Scientist: The target is a lytic transglycosylase domain-containing protein from Puniceicoccales, possibly just one domain of it: MKQFLKKLINHPTWFCLTCLTLGSLTGLLNGLSSRPSAPRPATPERVWRYIAQEAPKRGIDPQFVYAIAWAESSLNPRASSGYANGMMQLSEIAWDEVSNTSYQLAWNWHTNVYVAIDYLAFCKNFLEQNGHFSYPLLAACYRYGPYKVKAANYSLSQLPAPSNRIYQQLFAGNTAPVKTP

The starting binder is a nanobody: QVQLVESGGGPVEAGGSLRLSCAASGRTSRIKAFAWFRQAPGKEREFLSVLFLKKNRQSIADSVKGRFTMSRDPAKITVYLQMNGLKPEDTAVYYCAAITNALHGDYRDPENYDDWGQGTQVTVSS

Backbone model:
Amino acid sequence: MKQFLKKLINHPTWFCLTCLTLGSLTGLLNGLSSRPSAPRPATPERVWRYIAQEAPKRGIDPQFVYAIAWAESSLNPRASSGYANGMMQLSEIAWDEVSNTSYQLAWNWHTNVYVAIDYLAFCKNFLEQNGHFSYPLLAACYRYGPYKVKAANYSLSQLPAPSNRIYQQLFAGNTAPVKTP
Amino acid sequence: QVQLVESGGGPVEAGGSLRLSCAASGRTSRIKAFAWFRQAPGKEREFLSVLFLKKNRQSIADSVKGRFTMSRDPAKITVYLQMNGLKPEDTAVYYCAAITNALHGDYRDPENYDDWGQGTQVTVSS
């Protein structure tokens, strides 16, 4: 925590000077001054729009990502299990695998979703490099971790069966079990 | 594979201090986190602290917060547990553990730790 907070404080100030040379947007300077703007409310429409924008950039079906957001938190940016936080329920270790930003940002739903899509991209790449990419296995990687999926020899039957109905459908091959707005 | 070796345990009087060490060797570049657990006779392993290596962030269990502190030697793959204000109920075998593979899971759950030391006994006399 201390090291991350120091890093965030030190780096945004430097980037603020860079933004001044490139632009005239006061809002951008405020975003870089270590006082981040409050995120917009997490309505289903806004969450879907953001996912639809970002997930395809990493070659991931946005309906799949939206389903995970519903399964993990019902789109609640304040959800916590004590070790996994925010809309996509990322653990700190999973966060650190793909992001240099503070885990305190897990409570910001834009950042949480952004980092979760990066984590899904990490898991997708892991599966592809091992010759086993599928959306059911990607869901298993998100729920249990990619190395547990590898230890199970990429077999869903060797992993605990999920009790969550959305995950049950994702494991069964339905990549879009939740209607989008 | 990672090997973990604890040291620094032993007898201590109530109110005293000990510093435990955990030296790691082997495939240490894969370590994502170190943790300390303890196990008193007849009890389950109890989570004490975790150090997330990427950002050097620690979390301490409420039961020992304010008395126990975890730290790391950045020049070596060694982590420490500083234990102050020791009480007889702190008597236990103390274990160092590491996460290399369990990227998603509760870090307070011993089942999410891939490598364990053999433990070091701490005995606090009244």

Numbering each chain sequentially, rather than by an antibody scheme, where do they meet?

Colleague: The site centers on the target's helix from E92 to E97. Binder K32, F52, I99 and L103 gather around its I93, while binder R57, K55 and K32 form salt bridges with its E92, D96 and E97, respectively. CDR3 also reaches target Y83 and Y147. All structures and binding outcomes here are predictions from a modeled interface, not measurements.

Scientist: Round 1 makes R57H, L103V and R108Y. R57 pairs with target E92, L103 lies against target I93, F122 and Y147, and R108 grazes the target's S81 to Y83 loop. What happens?

Colleague: A large predicted loss, with no reliable binding pose. Shortening two interface side chains may sacrifice both a salt bridge and packing. The starting design remains the parent sequence.

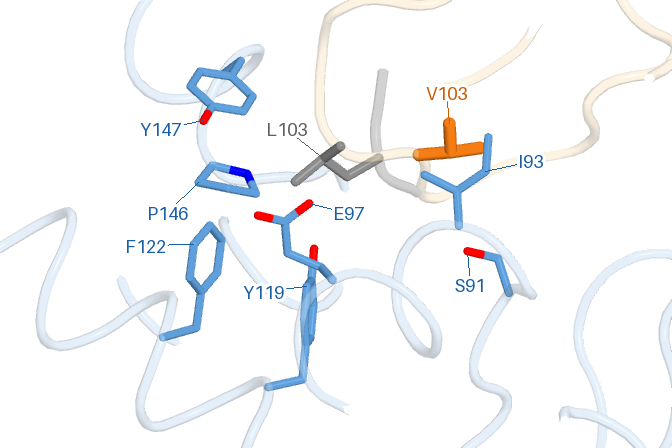
L103V overlaid on the parent's pose, with the old side chain gray, the new one orange and target residues, including I93, F122 and Y147, blue. Each close-up shows one of several predicted models, with close polar atoms joined by dashes; the text follows the consensus of the predictions, so the two can differ.

Scientist: Round 2 pairs G105N with R108H in CDR3. Both old residues only brush the target's Y83 loop.

Colleague: The predicted loss is large, and the binder cannot be placed confidently. Such light contacts don't explain it, though CDR3 may need glycine's flexibility.

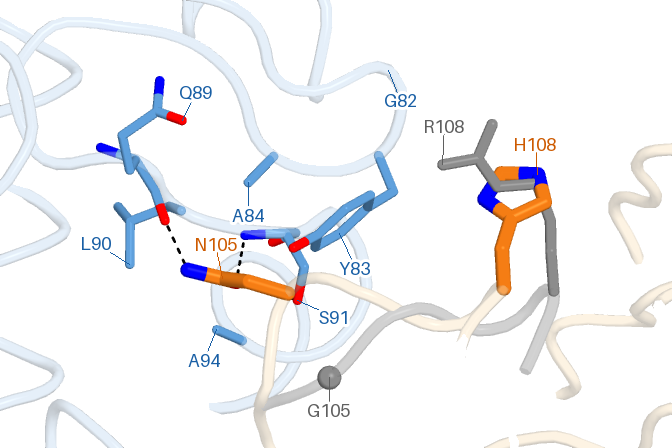
G105N and R108H near target G82, Y83 and Q89.

Scientist: Round 3 combines K32G in CDR1 with L103V. Both old residues touch target I93 and E97.

Colleague: Again there is a large predicted loss and no dependable pose. Glycine cannot keep the salt bridge to target E97, though valine may share the blame.

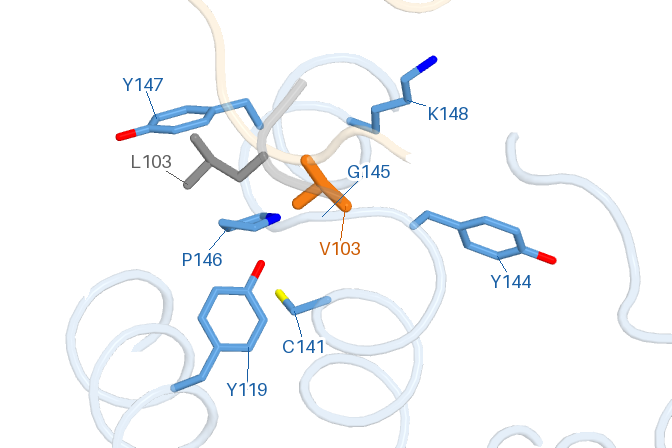
L103V overlaid on the parent's pose, near target Y119, Y144 and Y147.

Scientist: Round 4 brings H104N and Y107H in CDR3. H104 sits loosely near target S91, Y119 and Y142, and Y107 rests on target Y83.

Colleague: That gives a predicted gain, and both mutations enter the parent sequence. N104 packs against target L90, A94 and Y119, and hydrogen-bonds to S91 and the backbones of S91 and Y142. H107 still contacts target Y83. The compact amide probably fits this polar recess better than a ring, although neither mutation is tested alone.

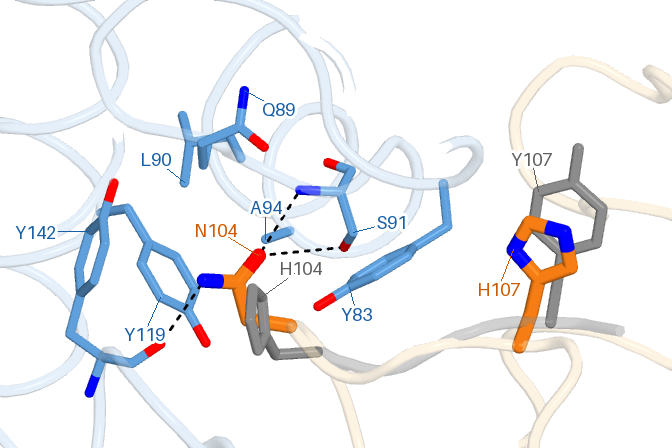
H104N and Y107H with target Y83, L90, S91 and Y142.

Scientist: What about I99V, A102E and D106V in round 5? These CDR3 positions touch target I93, K148 and Y83, respectively.

Colleague: They bring a large predicted loss, leaving the pose uncertain. Glutamate might seem to suit target K148, but target E97 is also nearby and could repel it. Trimming I99 may loosen the hydrophobic packing too.

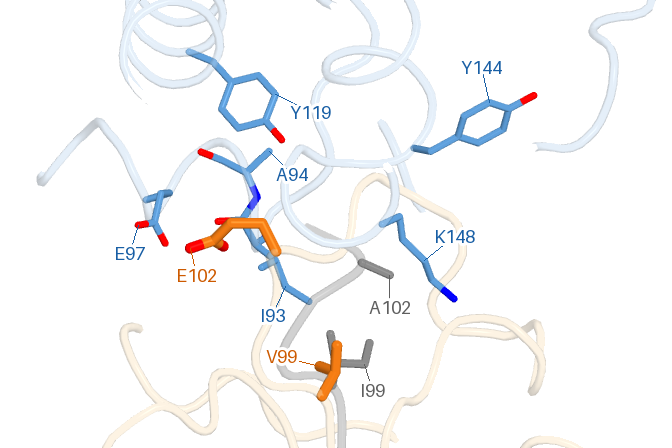
A102E and I99V overlaid on the parent's pose, near target I93, E97 and K148.

Scientist: Round 6 changes CDR1 with K32R and F34I. K32 contacts target I93 and E97, while F34 has no consistent target contact.

Colleague: The result is a predicted gain, so both are carried forward. R32 keeps lysine's packing and salt bridge. Elsewhere, binder L103 loses target P146, and binder E111 loses a hydrogen bond to target K148. The contacts don't explain the gain; arginine's broader charged group or a subtle reshaping by I34 might contribute.

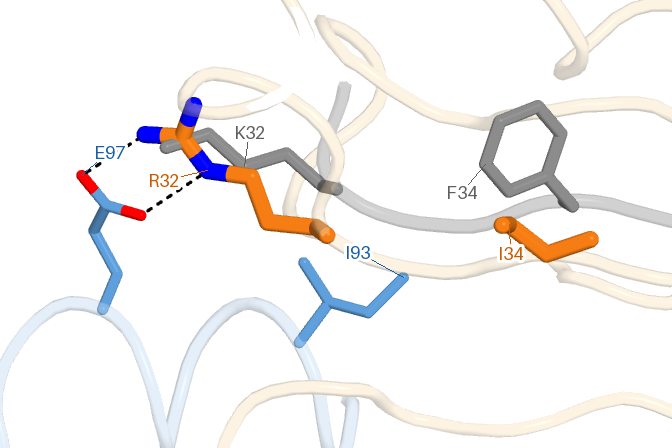
K32R and F34I with target I93 and E97.

Scientist: Round 7 tries F52Y and L103P. F52, in CDR2, covers target E92 and I93. Besides packing, L103 bonds through its backbone to target S91 and A94.

Colleague: This is a predicted loss. Y52 keeps the same partners, but P103 retains only the bond to target S91. Proline's ring probably constrains the backbone in a way that suits the target helix less well.

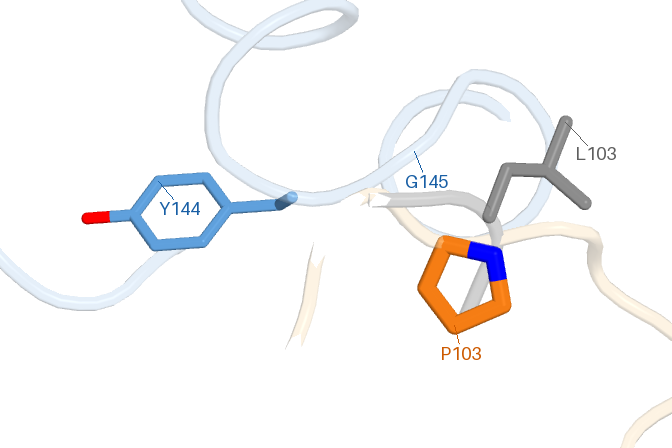
L103P near target Y144 and G145, with the parent overlaid on the new pose.

Scientist: Round 8 makes R57K and R108K. R57 pairs with target E92, and R108 now rests on target G82.

Colleague: A predicted loss follows, even though K57 keeps the salt bridge and K108 hydrogen-bonds to the backbone of target G82. The contacts offer no clear cause. Arginine's shape may matter beyond its charge at one or both positions.

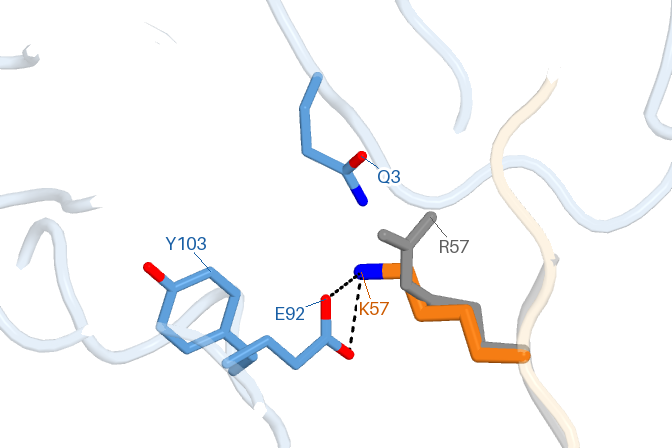
R57K near target E92 and Y103, with the parent overlaid on the new pose.

Scientist: Round 9 combines N101G, L103T and H107Y. N101 touches target Y147, L103 touches target I93, E97, F122 and Y147, and H107 meets target Y83.

Colleague: Together they yield a predicted gain and become the parent sequence, restoring tyrosine at 107. T103 keeps target I93 and the backbone bonds to S91 and A94, and adds a hydrogen bond to target Y144's backbone. G101 makes little contact, while Y107 lies on target Y83. Binder R30, A33 and A102 now reach target Y147, I93 and E97, respectively, though N104 loses one bond to target S91. Smaller residues may let the loops settle closer, with threonine offering a hydroxyl that valine lacks.

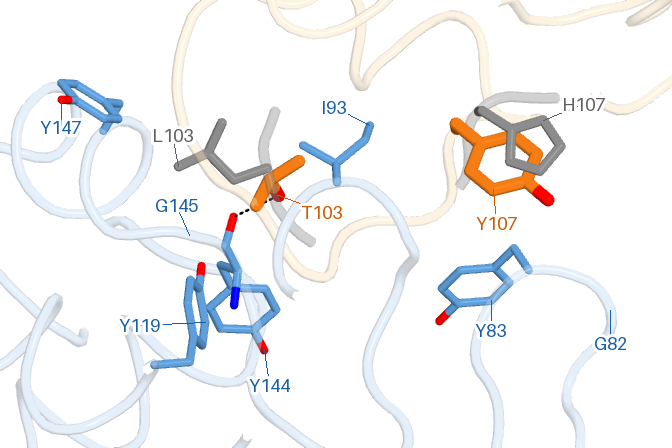
L103T and H107Y with target Y83, I93 and Y144.

Scientist: Round 10 makes F52Y, T103D and N104Y. F52 and T103 touch target I93, and N104 bonds to the backbones of target S91 and Y142.

Colleague: The predicted loss is large, and no convincing pose emerges. Aspartate may bury a charge beside backbone carbonyls, and tyrosine may overfill the space that N104 occupies.

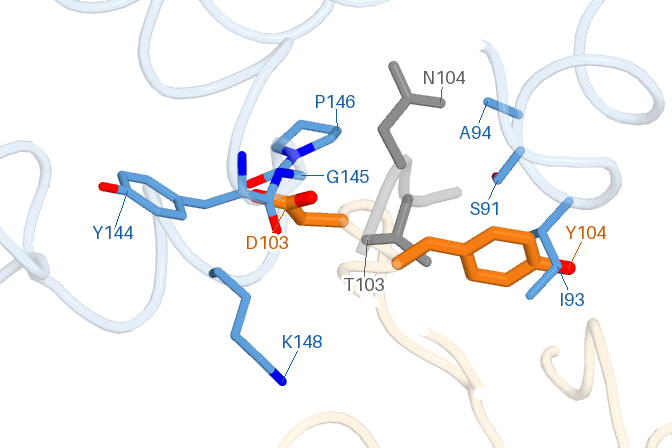
N104Y and T103D overlaid on the parent's pose, near target S91, I93 and Y144.

Scientist: Round 11 has F52N, T103P and D106Y. F52 covers target E92 and I93, T103 bonds to target S91, A94 and Y144, and D106 touches target Y83.

Colleague: It produces a large predicted loss, and the pose shifts. N52 bonds to target D96 and Y106 keeps target Y83, but P103 loses threonine's hydrogen bonds. Binder positions 32, 33 and 52 all come off target I93, which new polar contacts apparently cannot offset.

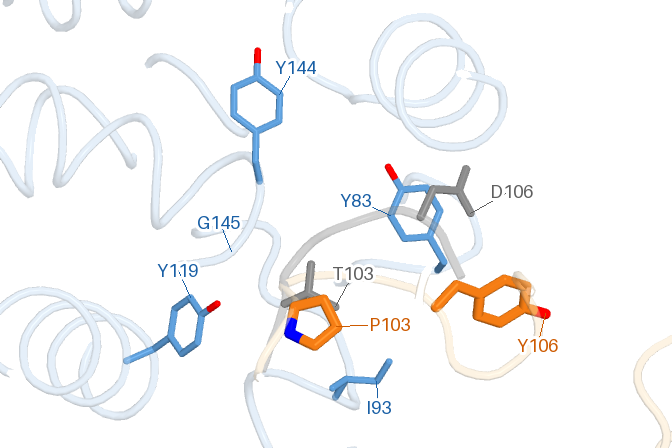
T103P and D106Y with target Y83, I93 and Y144.

Scientist: In round 12, D106R and Y107S replace two residues that lean on target Y83. How does that fare?

Colleague: It shows a large predicted loss. R106 contacts target S81, G82 and A84, and S107 makes a backbone bond with target G82. Neither holds target Y83, suggesting that covering its ring matters more than bonding to the neighboring backbone.

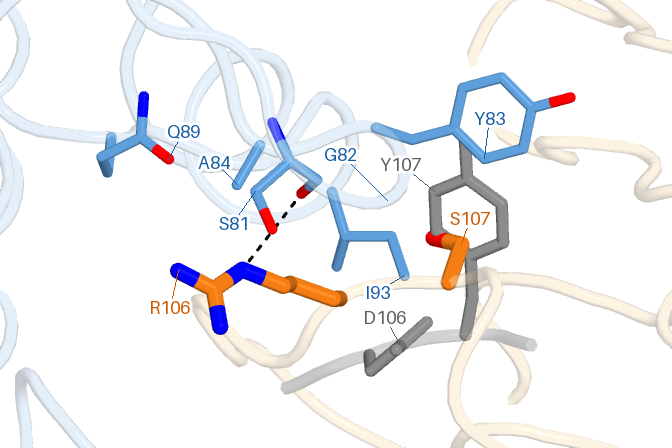
D106R and Y107S with target S81, G82, Y83 and A84.

Scientist: Round 13 tries K54N and A102K. K54, in CDR2, hydrogen-bonds to target D96 and N100, and A102 nestles against target E97, Y119 and F122.

Colleague: The pair gives a large predicted loss, without a trustworthy pose. Lysine is probably too bulky for alanine's niche, despite the nearby acid, and asparagine may fall short of K54's partners.

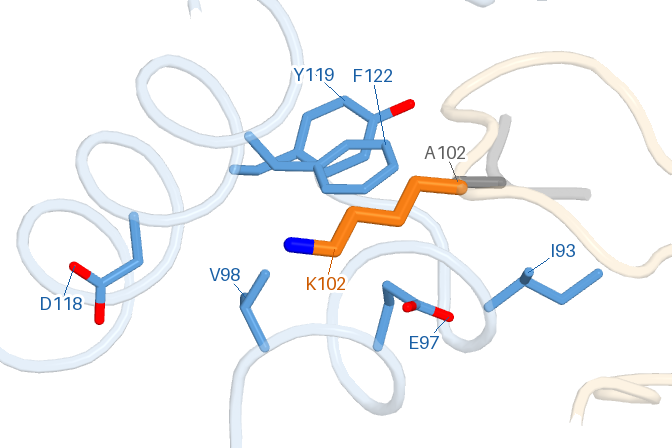
A102K with target E97, Y119 and F122.

Scientist: Round 14 combines R57H, I99M and N104G. The old residues engage target E92, I93 and the recess around L90, respectively.

Colleague: Here too the predicted loss is large and the placement unresolved. Histidine is a poor salt-bridge partner, and glycine has no side chain for hydrogen bonding. Either could be responsible, as could methionine's different shape.

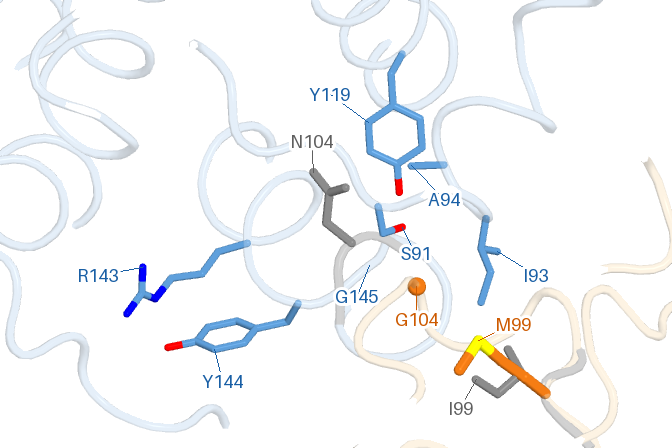
N104G and I99M overlaid on the parent's pose, near target S91, I93 and Y119.

Scientist: Round 15 makes G101W and R108L. G101 skims target I93 and Y147, while R108 now bonds to target S81's backbone and lies along G82 and Y83.

Colleague: The outcome is a predicted loss. W101 reaches target F126 and Y147, but binder R30 loses Y147, binder A102 loses target Y119, and L108 makes no lasting contact. The new aromatic packing seems not to repay what is given up.

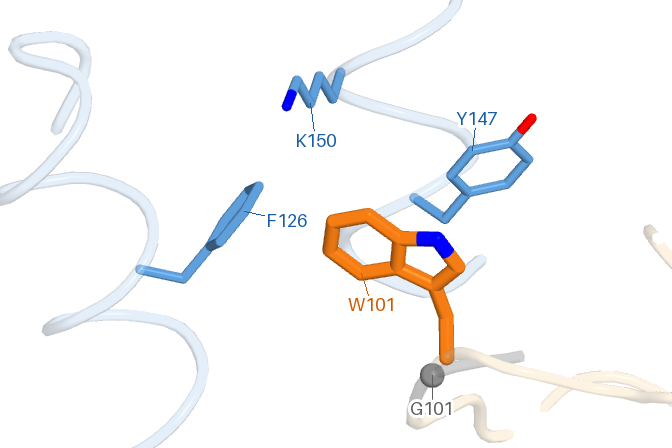
G101W with target F126, Y147 and K150.

Scientist: Round 16 pairs F52K with R108Y. F52 sits on target E92 and I93, and R108 holds the target's S81 to Y83 loop.

Colleague: That brings a large predicted loss. K52 forms a salt bridge with target E92, but it no longer packs on target I93, and neither do binder R32 and A33. Y108 leaves the loop and only grazes target E92. An extra charge pair likely cannot replace that packing.

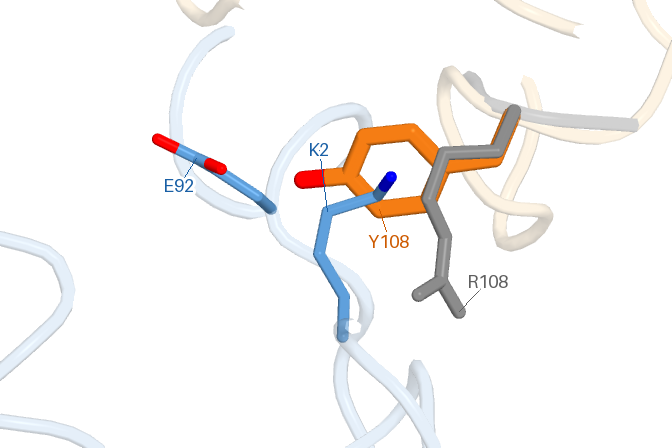
R108Y near target K2 and E92, with the parent overlaid on the new pose.

Scientist: Which design is best overall?

Colleague: The one from round 9, a large predicted gain over the start, with a confidently modeled interface. It carries K32R, F34I, N101G, L103T and H104N: QVQLVESGGGPVEAGGSLRLSCAASGRTSRIRAIAWFRQAPGKEREFLSVLFLKKNRQSIADSVKGRFTMSRDPAKITVYLQMNGLKPEDTAVYYCAAITGATNGDYRDPENYDDWGQGTQVTVSS

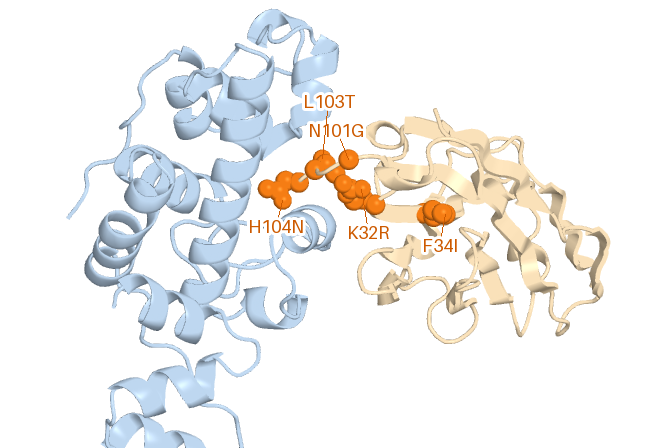
The whole final complex, with the target pale blue, the binder pale orange and side chains that differ from the start as orange spheres.

Scientist: So what does this target want from a binder?

Colleague: The mutations come in groups, so individual preferences are inferences. The predictions favor surrounding target I93 with binder R32, A33, F52, I99 and T103, and meeting target E92, D96 and E97 with long basic side chains: R57, K54, K55 and R32.

In CDR3, they favor small residues at 101 and 102, then compact, neutral hydrogen bonders, T103 and N104, that reach the target's backbone. Against the target's Y83 loop, they favor keeping G105, D106, an aromatic ring at 107 and arginine at 108.

They disfavor charge at 102, proline or aspartate at 103, a bulky ring or glycine at 104, and trading the packing on target I93 or Y83 for extra polar contacts.